The target is cell division protein ZapA from Spirosoma.

Target sequence: MPTSAIEERPVNVKIAGISYKILVEPETEVFVRNAAERMQQLLDELKEEGIDNPGEAMMRIAFDGLVNKFRSDQQGQQLQQMLYKRIVQLDNVVTSA

Starting antibody Fv, with heavy (H:) and light (L:) chains each numbered sequentially: VH: QVQLVQSGAEVKKPGSSVKVSCKASGGTFAIYNFSWVRQAPGQGLEWMGWIYPIYGATNYAQKFQGRVIITADESSNTAYMELNSLKSEDTAVYYCAKLGGLWLVRFPGSTRRGRDIWGQGTMVTVSS VL: DIVLTQTPLSLPVSLGDQASISCRSSQSLLDSNGDNNLHWYLQKPGQSPKLLIYKASNRASGVPDRFSGSGSGTDFTLKISRVEAEDLGVYFCSQISSDYRITFGAGTKLELK

The structures and binding changes described here are a computer model's predictions, not experimental observations.

## Round 1: H:Trp103

What does leucine in place of H:Trp103, in CDR-H3, do? Computed binding goes up. The tryptophan lay against the target's Leu42, Glu45, Leu46, Glu49 and Asp64, and hydrogen-bonded to Glu49. Leucine sits against Arg60 and Asp64 instead.

H:Ile31 and H:Leu102 now reach the target's Leu42, while H:Tyr32 leaves it and H:Lys98 loses its salt bridge to Glu45. The smaller side chain may let its neighbours settle more comfortably against the target. This design becomes the current lead.

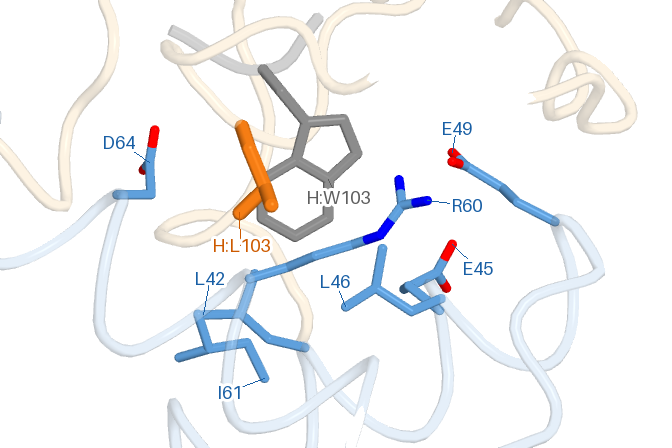
Leucine (orange) in place of H:Trp103 (gray), with target residues in blue, including Leu42, Glu49, Arg60 and Asp64. Dashes in these pictures mark polar contacts in a single prediction; the description keeps to bonds found in a majority of the models.

## Round 2: H:Arg112

How does threonine in place of H:Arg112 fare? It scores level with the current lead and is not kept. This CDR-H3 arginine hydrogen-bonded to the backbone of the target's Glu48 and Glu49, whereas threonine only grazes Glu49. Those bonds apparently add little, perhaps because water can readily replace them.

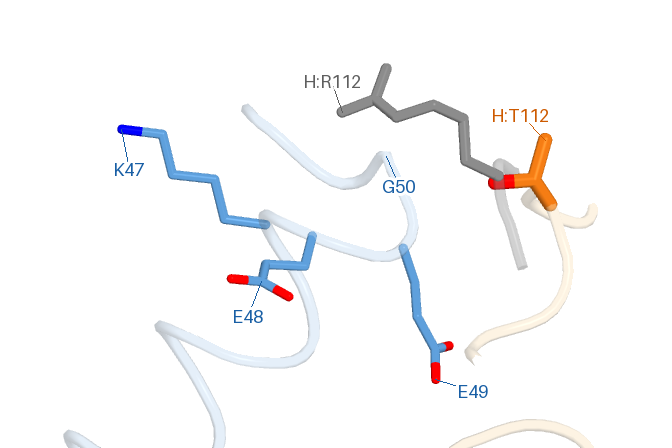
Threonine in place of H:Arg112, near the target's Glu48 and Glu49.

## Round 3: H:Leu103

What about serine in place of H:Leu103? Computed binding goes down, so leucine stays. Serine still touches the target's Asp64 but falls short of Arg60, and a new hydrogen bond from H:Arg112 to the target's Lys47 backbone does not compensate. The position seems to need some nonpolar bulk.

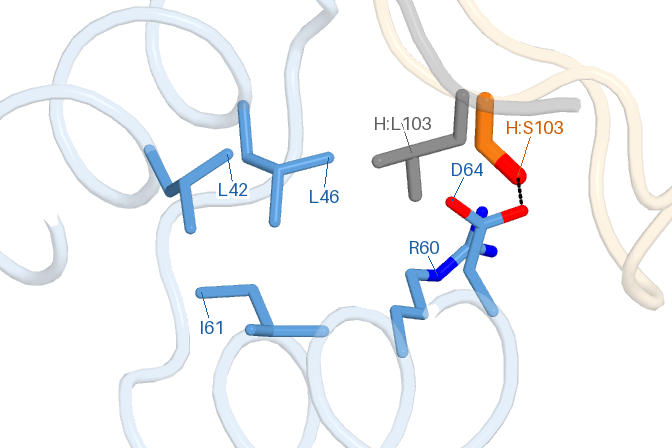
Serine in place of H:Leu103, near the target's Arg60 and Asp64.

## Round 4: H:Tyr55 and H:Leu104

What follows from leucine in place of H:Tyr55 together with alanine in place of H:Leu104? The pair scores far below the current lead and is dropped. The model can no longer place the antibody reliably, so the new contacts are unknown.

Previously, the CDR-H2 tyrosine lay over the target's Asp64, Gly65 and Asn68 and hydrogen-bonded to Asp64, as did the backbone of H:Leu104. Glycine leaves an open patch on a helix that a flat ring can cover, but either mutation could be responsible.

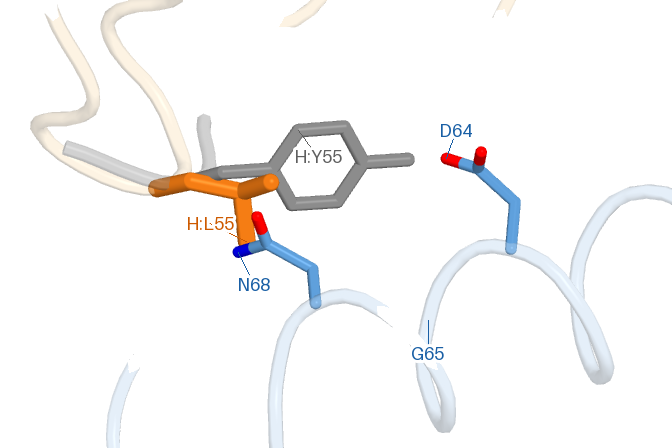
Leucine in place of H:Tyr55, laid onto the earlier pose beside the target's Asp64, Gly65 and Asn68.

## Round 5: H:Ala57

What changes with serine in place of H:Ala57, in CDR-H2? Computed binding goes up sharply. Alanine only brushed the target's Asn68 and Arg71. Serine hydrogen-bonds to Asn68 and nestles against Arg71 and Ser72, while L:Asp99 gains a salt bridge to Arg71.

A hydroxyl seems well suited to this polar stretch of helix, offering a hydrogen bond with little added bulk. The serine joins H:Leu103 in the current lead.

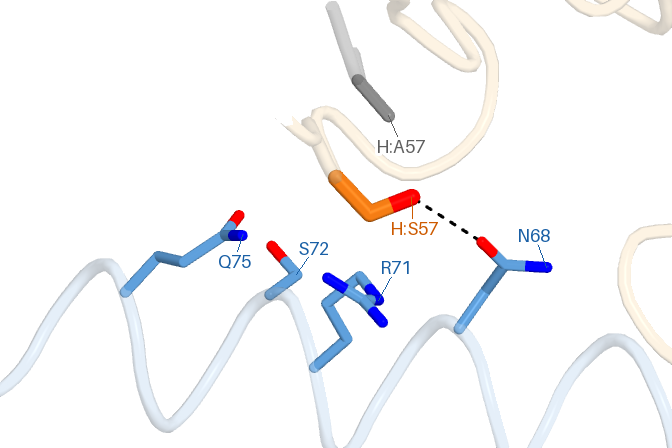
Serine in place of H:Ala57, near the target's Asn68, Arg71 and Ser72.

## Round 6: H:Leu103

With H:Ser57 present, how does tryptophan in place of H:Leu103 perform? It scores far below the current lead. Leucine was touching the target's Leu46, Arg60 and Asp64, but the restored tryptophan finds no lasting contact. H:Leu104 moves against Leu46 and Asp64 and loses its backbone hydrogen bond, and the salt bridge from L:Asp99 disappears.

Leucine stays. Having outscored both tryptophan and serine, it looks like the size this space favors.

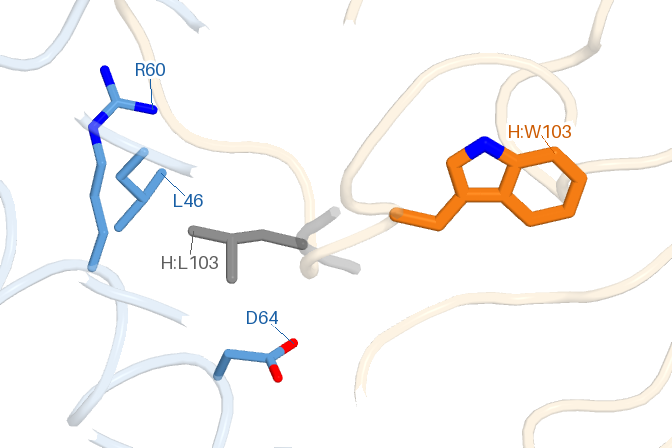
Tryptophan in place of H:Leu103, with the target's Leu46, Arg60 and Asp64.

## Round 7: H:Ile31

What is the effect of glutamine in place of H:Ile31, in CDR-H1? Computed binding goes down steeply, and the mutation is discarded. Both side chains touch the target's Arg38 and Gln41, but only isoleucine reaches Leu42.

The antibody also shifts on the target, with H:Tyr32 losing its hold on Glu45 and H:Lys98 forming a salt bridge there. A polar amide is probably a poor substitute for a hydrocarbon next to the target's leucine.

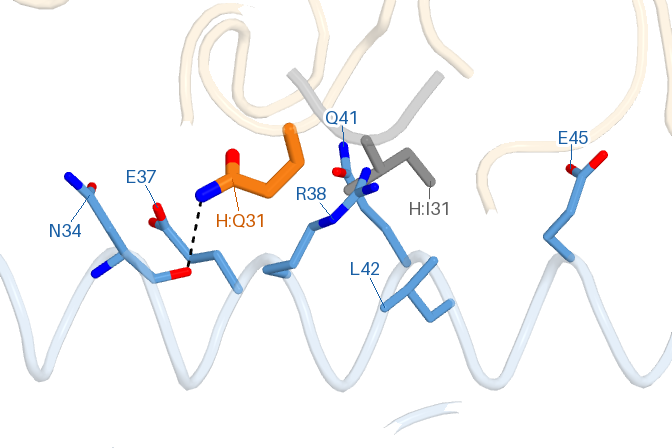
Glutamine in place of H:Ile31, near the target's Arg38, Gln41 and Leu42.

## Round 8: H:Ile54

Does asparagine in place of H:Ile54 make a difference? Yes, it scores far below the current lead and is set aside. Asparagine keeps the isoleucine's contact with the target's Arg38 and even adds a hydrogen bond to it.

Elsewhere in CDR-H2, though, H:Trp50 leaves Arg71, H:Tyr52 leaves Asn68, and H:Tyr55 trades its backbone bond to Ser72 for a bond to Asp64. The isoleucine may help seat the whole loop, a role that a new hydrogen bond would not replace.

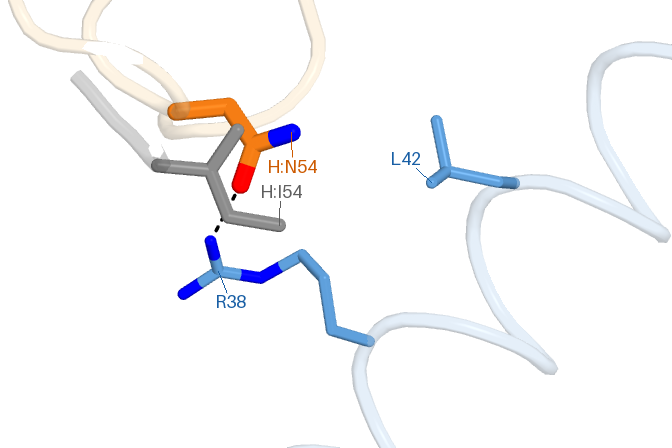
Asparagine in place of H:Ile54, near the target's Arg38 and Leu42.

## Round 9: H:Thr58 and H:Phe107

What comes of tyrosine in place of H:Thr58 plus tryptophan in place of H:Phe107? Computed binding is essentially unchanged, and neither is carried forward.

In CDR-H2, tyrosine keeps the backbone bond to the target's Gln75 and leans against that residue, but gives up the threonine's side-chain bond to Gln75 and backbone bond to Arg71. In CDR-H3, tryptophan covers Met59, Arg60 and Phe63 just as phenylalanine did, while H:Val105 slips off Asp64. The mutations may each be neutral, or they may cancel.

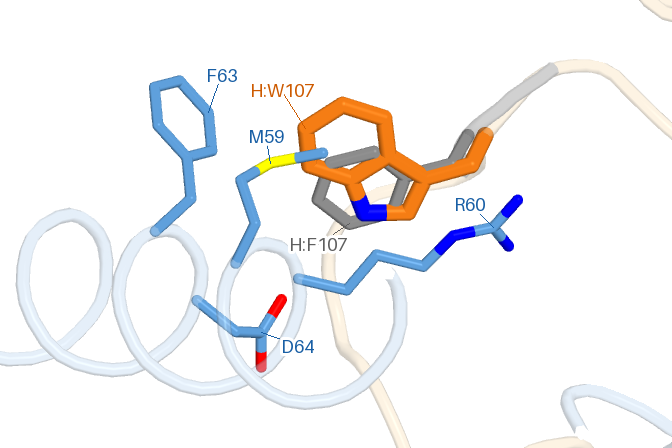
Tryptophan in place of H:Phe107, beside the target's Met59, Arg60 and Phe63.

## Round 10: H:Tyr52

How does the design respond to phenylalanine in place of H:Tyr52? Computed binding goes down a long way, so tyrosine stays. Its ring rested on the target's Asn68, whereas phenylalanine makes no stable contact. H:Trp50 and H:Tyr55 also lose their contacts with Arg71 and Ser72, and H:Leu104 moves against Asn68.

Only a hydroxyl has been removed, and it had no hydrogen bond to the target in the current lead. It may help position CDR-H2, but the contacts do not fully explain the drop.

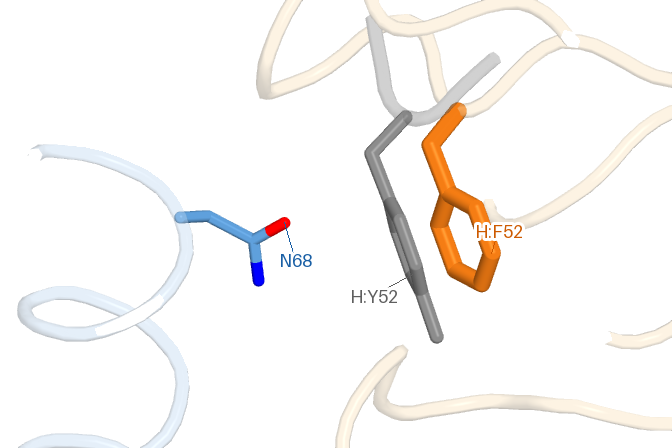
Phenylalanine in place of H:Tyr52, with the target's Asn68.

## Round 11: H:Asn33 and H:Thr58

What happens with isoleucine in place of H:Asn33 and tyrosine in place of H:Thr58? The combination scores above the current lead and replaces it. Neither side chain at position 33, in CDR-H1, has a settled contact with the target. The new tyrosine again lies against the target's Gln75 and keeps the backbone bond to it.

Nearby, H:Tyr52 gains a hydrogen bond to Asp64, and H:Ser57 lets go of Ser72. The isoleucine could be shaping the loops indirectly, but neither mutation is tested alone, so the gain belongs to the pair.

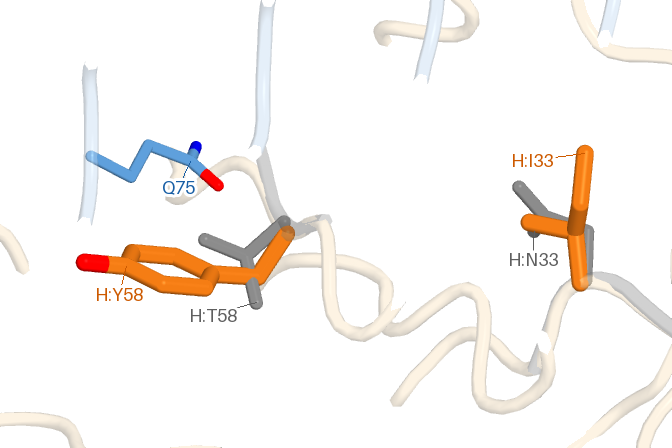
Tyrosine in place of H:Thr58 and isoleucine in place of H:Asn33, with the target's Gln75.

## Round 12: H:Tyr55

Where does arginine in place of H:Tyr55 leave the design? Far below the current lead, so it is rejected. The tyrosine covered the target's Gly65 and Asn68, with its backbone bonded to Ser72. With arginine, the model finds no dependable binding arrangement.

As in round 4, the ring is gone, and this time nothing else has changed. Neither a flexible, charged chain nor a branched leucine seems likely to reproduce its flat fit over the glycine.

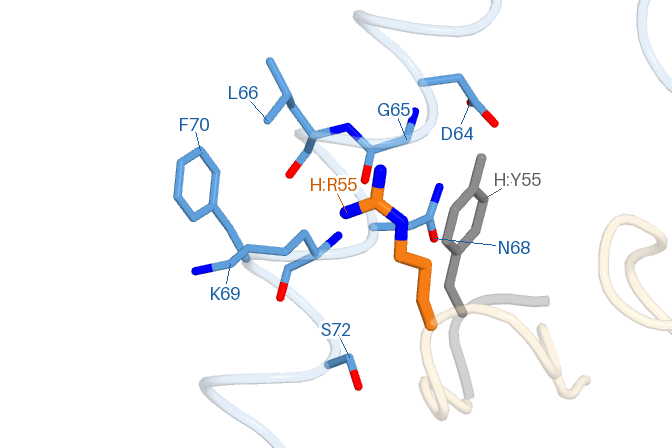
Arginine in place of H:Tyr55, laid onto the earlier pose near the target's Gly65, Asn68 and Ser72.

## Round 13: H:Pro108

Does lysine in place of H:Pro108 matter? Hardly: computed binding holds steady, and proline stays. Both residues hydrogen-bond to the target's Arg60 through the CDR-H3 backbone, which probably explains why such different side chains do equally well.

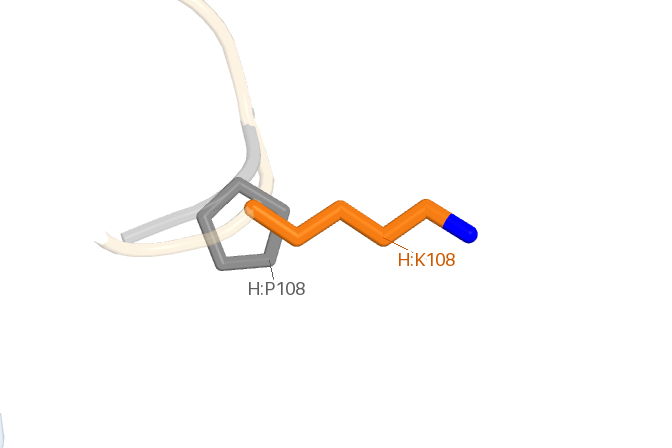
Lysine in place of H:Pro108, with no target residue close enough to be drawn.

## Round 14: H:Ile31

What does lysine in place of H:Ile31 bring? Computed binding goes down heavily, and isoleucine is retained. Lysine forms a salt bridge with the target's Glu45, and H:Thr28 gains a hydrogen bond to Gln41, but the isoleucine's snug fit against Gln41, Leu42 and Glu45 is lost.

Glutamine also gave up Leu42, suggesting that nonpolar contact matters more here than pairing charges.

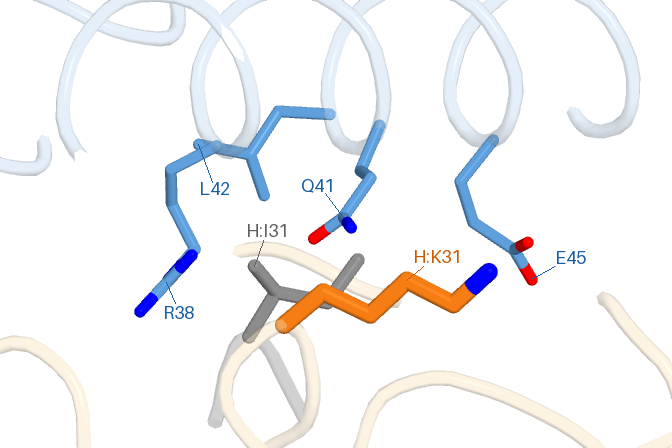
Lysine in place of H:Ile31, near the target's Gln41, Leu42 and Glu45.

## Round 15: H:Leu104

And asparagine in place of H:Leu104? It scores on a par with the current lead and is not adopted. The backbone bond to the target's Asp64 survives, and the amide adds hydrogen bonds to Asn68 and Arg71. These may only repay the cost of pulling water off the polar groups.

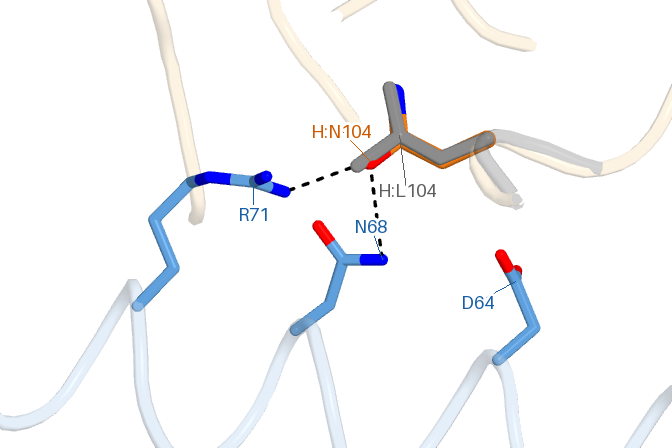
Asparagine in place of H:Leu104, near the target's Asp64, Asn68 and Arg71.

## Round 16: H:Ser57 and H:Pro108

How do aspartate in place of H:Ser57 and glycine in place of H:Pro108 work together? They score below the current lead, and both are dropped. Aspartate gains a salt bridge to the target's Arg71 but loses the serine's hydrogen bond to Asn68. Glycine keeps the backbone bond to Arg60.

Losing the Asn68 bond is a plausible cause, especially as position 108 tolerated lysine. However, glycine could also loosen CDR-H3, so the cause remains open.

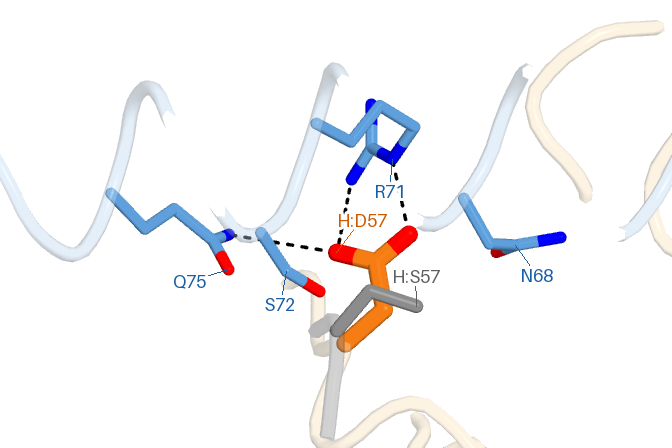
Aspartate in place of H:Ser57, near the target's Asn68 and Arg71.

## Round 17: H:Tyr58

What results from phenylalanine in place of H:Tyr58? Computed binding stays about the same, and the current lead keeps its tyrosine. Either ring rests against the target's Gln75 with the backbone bond intact. This hydroxyl appears dispensable, unlike that of H:Tyr52.

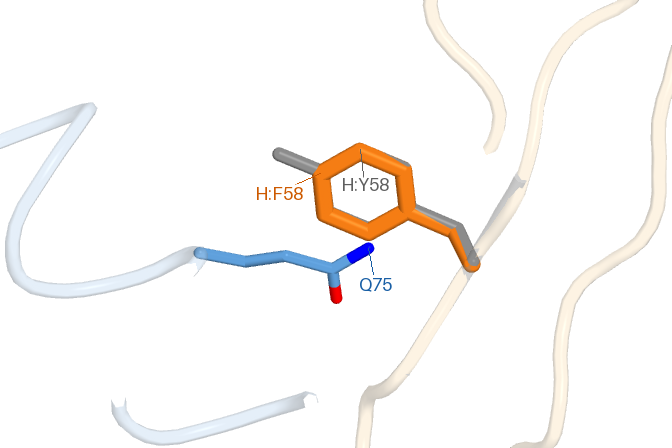
Phenylalanine in place of H:Tyr58, beside the target's Gln75.

## What the predictions favor

The best design is the one from round 11, carrying H:Ile33, H:Ser57, H:Tyr58 and H:Leu103. It scores far above the starting antibody, and its interface is predicted with confidence.

Final sequence: VH: QVQLVQSGAEVKKPGSSVKVSCKASGGTFAIYIFSWVRQAPGQGLEWMGWIYPIYGSYNYAQKFQGRVIITADESSNTAYMELNSLKSEDTAVYYCAKLGGLLLVRFPGSTRRGRDIWGQGTMVTVSS VL: DIVLTQTPLSLPVSLGDQASISCRSSQSLLDSNGDNNLHWYLQKPGQSPKLLIYKASNRASGVPDRFSGSGSGTDFTLKISRVEAEDLGVYFCSQISSDYRITFGAGTKLELK

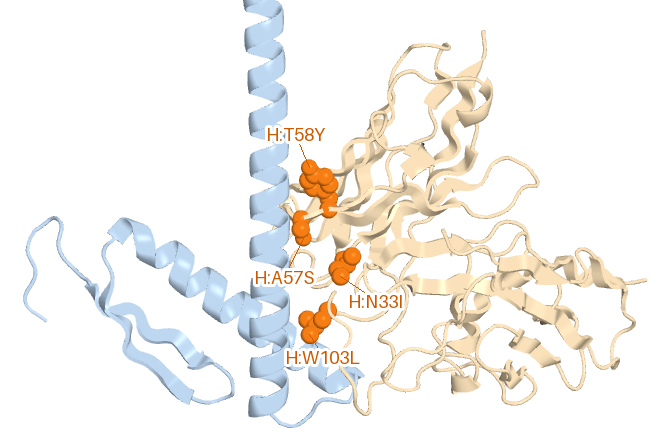
The final complex, with the target pale blue, the binder pale orange and the changed side chains as orange spheres.

The predictions favor nonpolar side chains of moderate size along the target's Arg38 to Leu46 stretch: H:Ile54 by Arg38, H:Ile31 by Leu42, and H:Leu103 between Leu46, Arg60 and Asp64. On the helix around Asn68, they favor tyrosine at both H:52 and H:55, and a small hydrogen-bonding serine at H:57.

The best design also keeps an aromatic ring at H:107 against the target's Met59 and Phe63, and backbone bonds from H:104 and H:105 to Asp64. H:Ile33 and H:Tyr58 are supported as a pair, with phenylalanine serving equally at H:58. There is more latitude at H:104, H:108 and H:112.

The changes to avoid are a much larger or smaller side chain at H:103, loss of the H:Tyr55 ring or H:Tyr52 hydroxyl, and polar replacements at H:31 or H:54, where even a new salt bridge or hydrogen bond comes with much weaker predicted binding.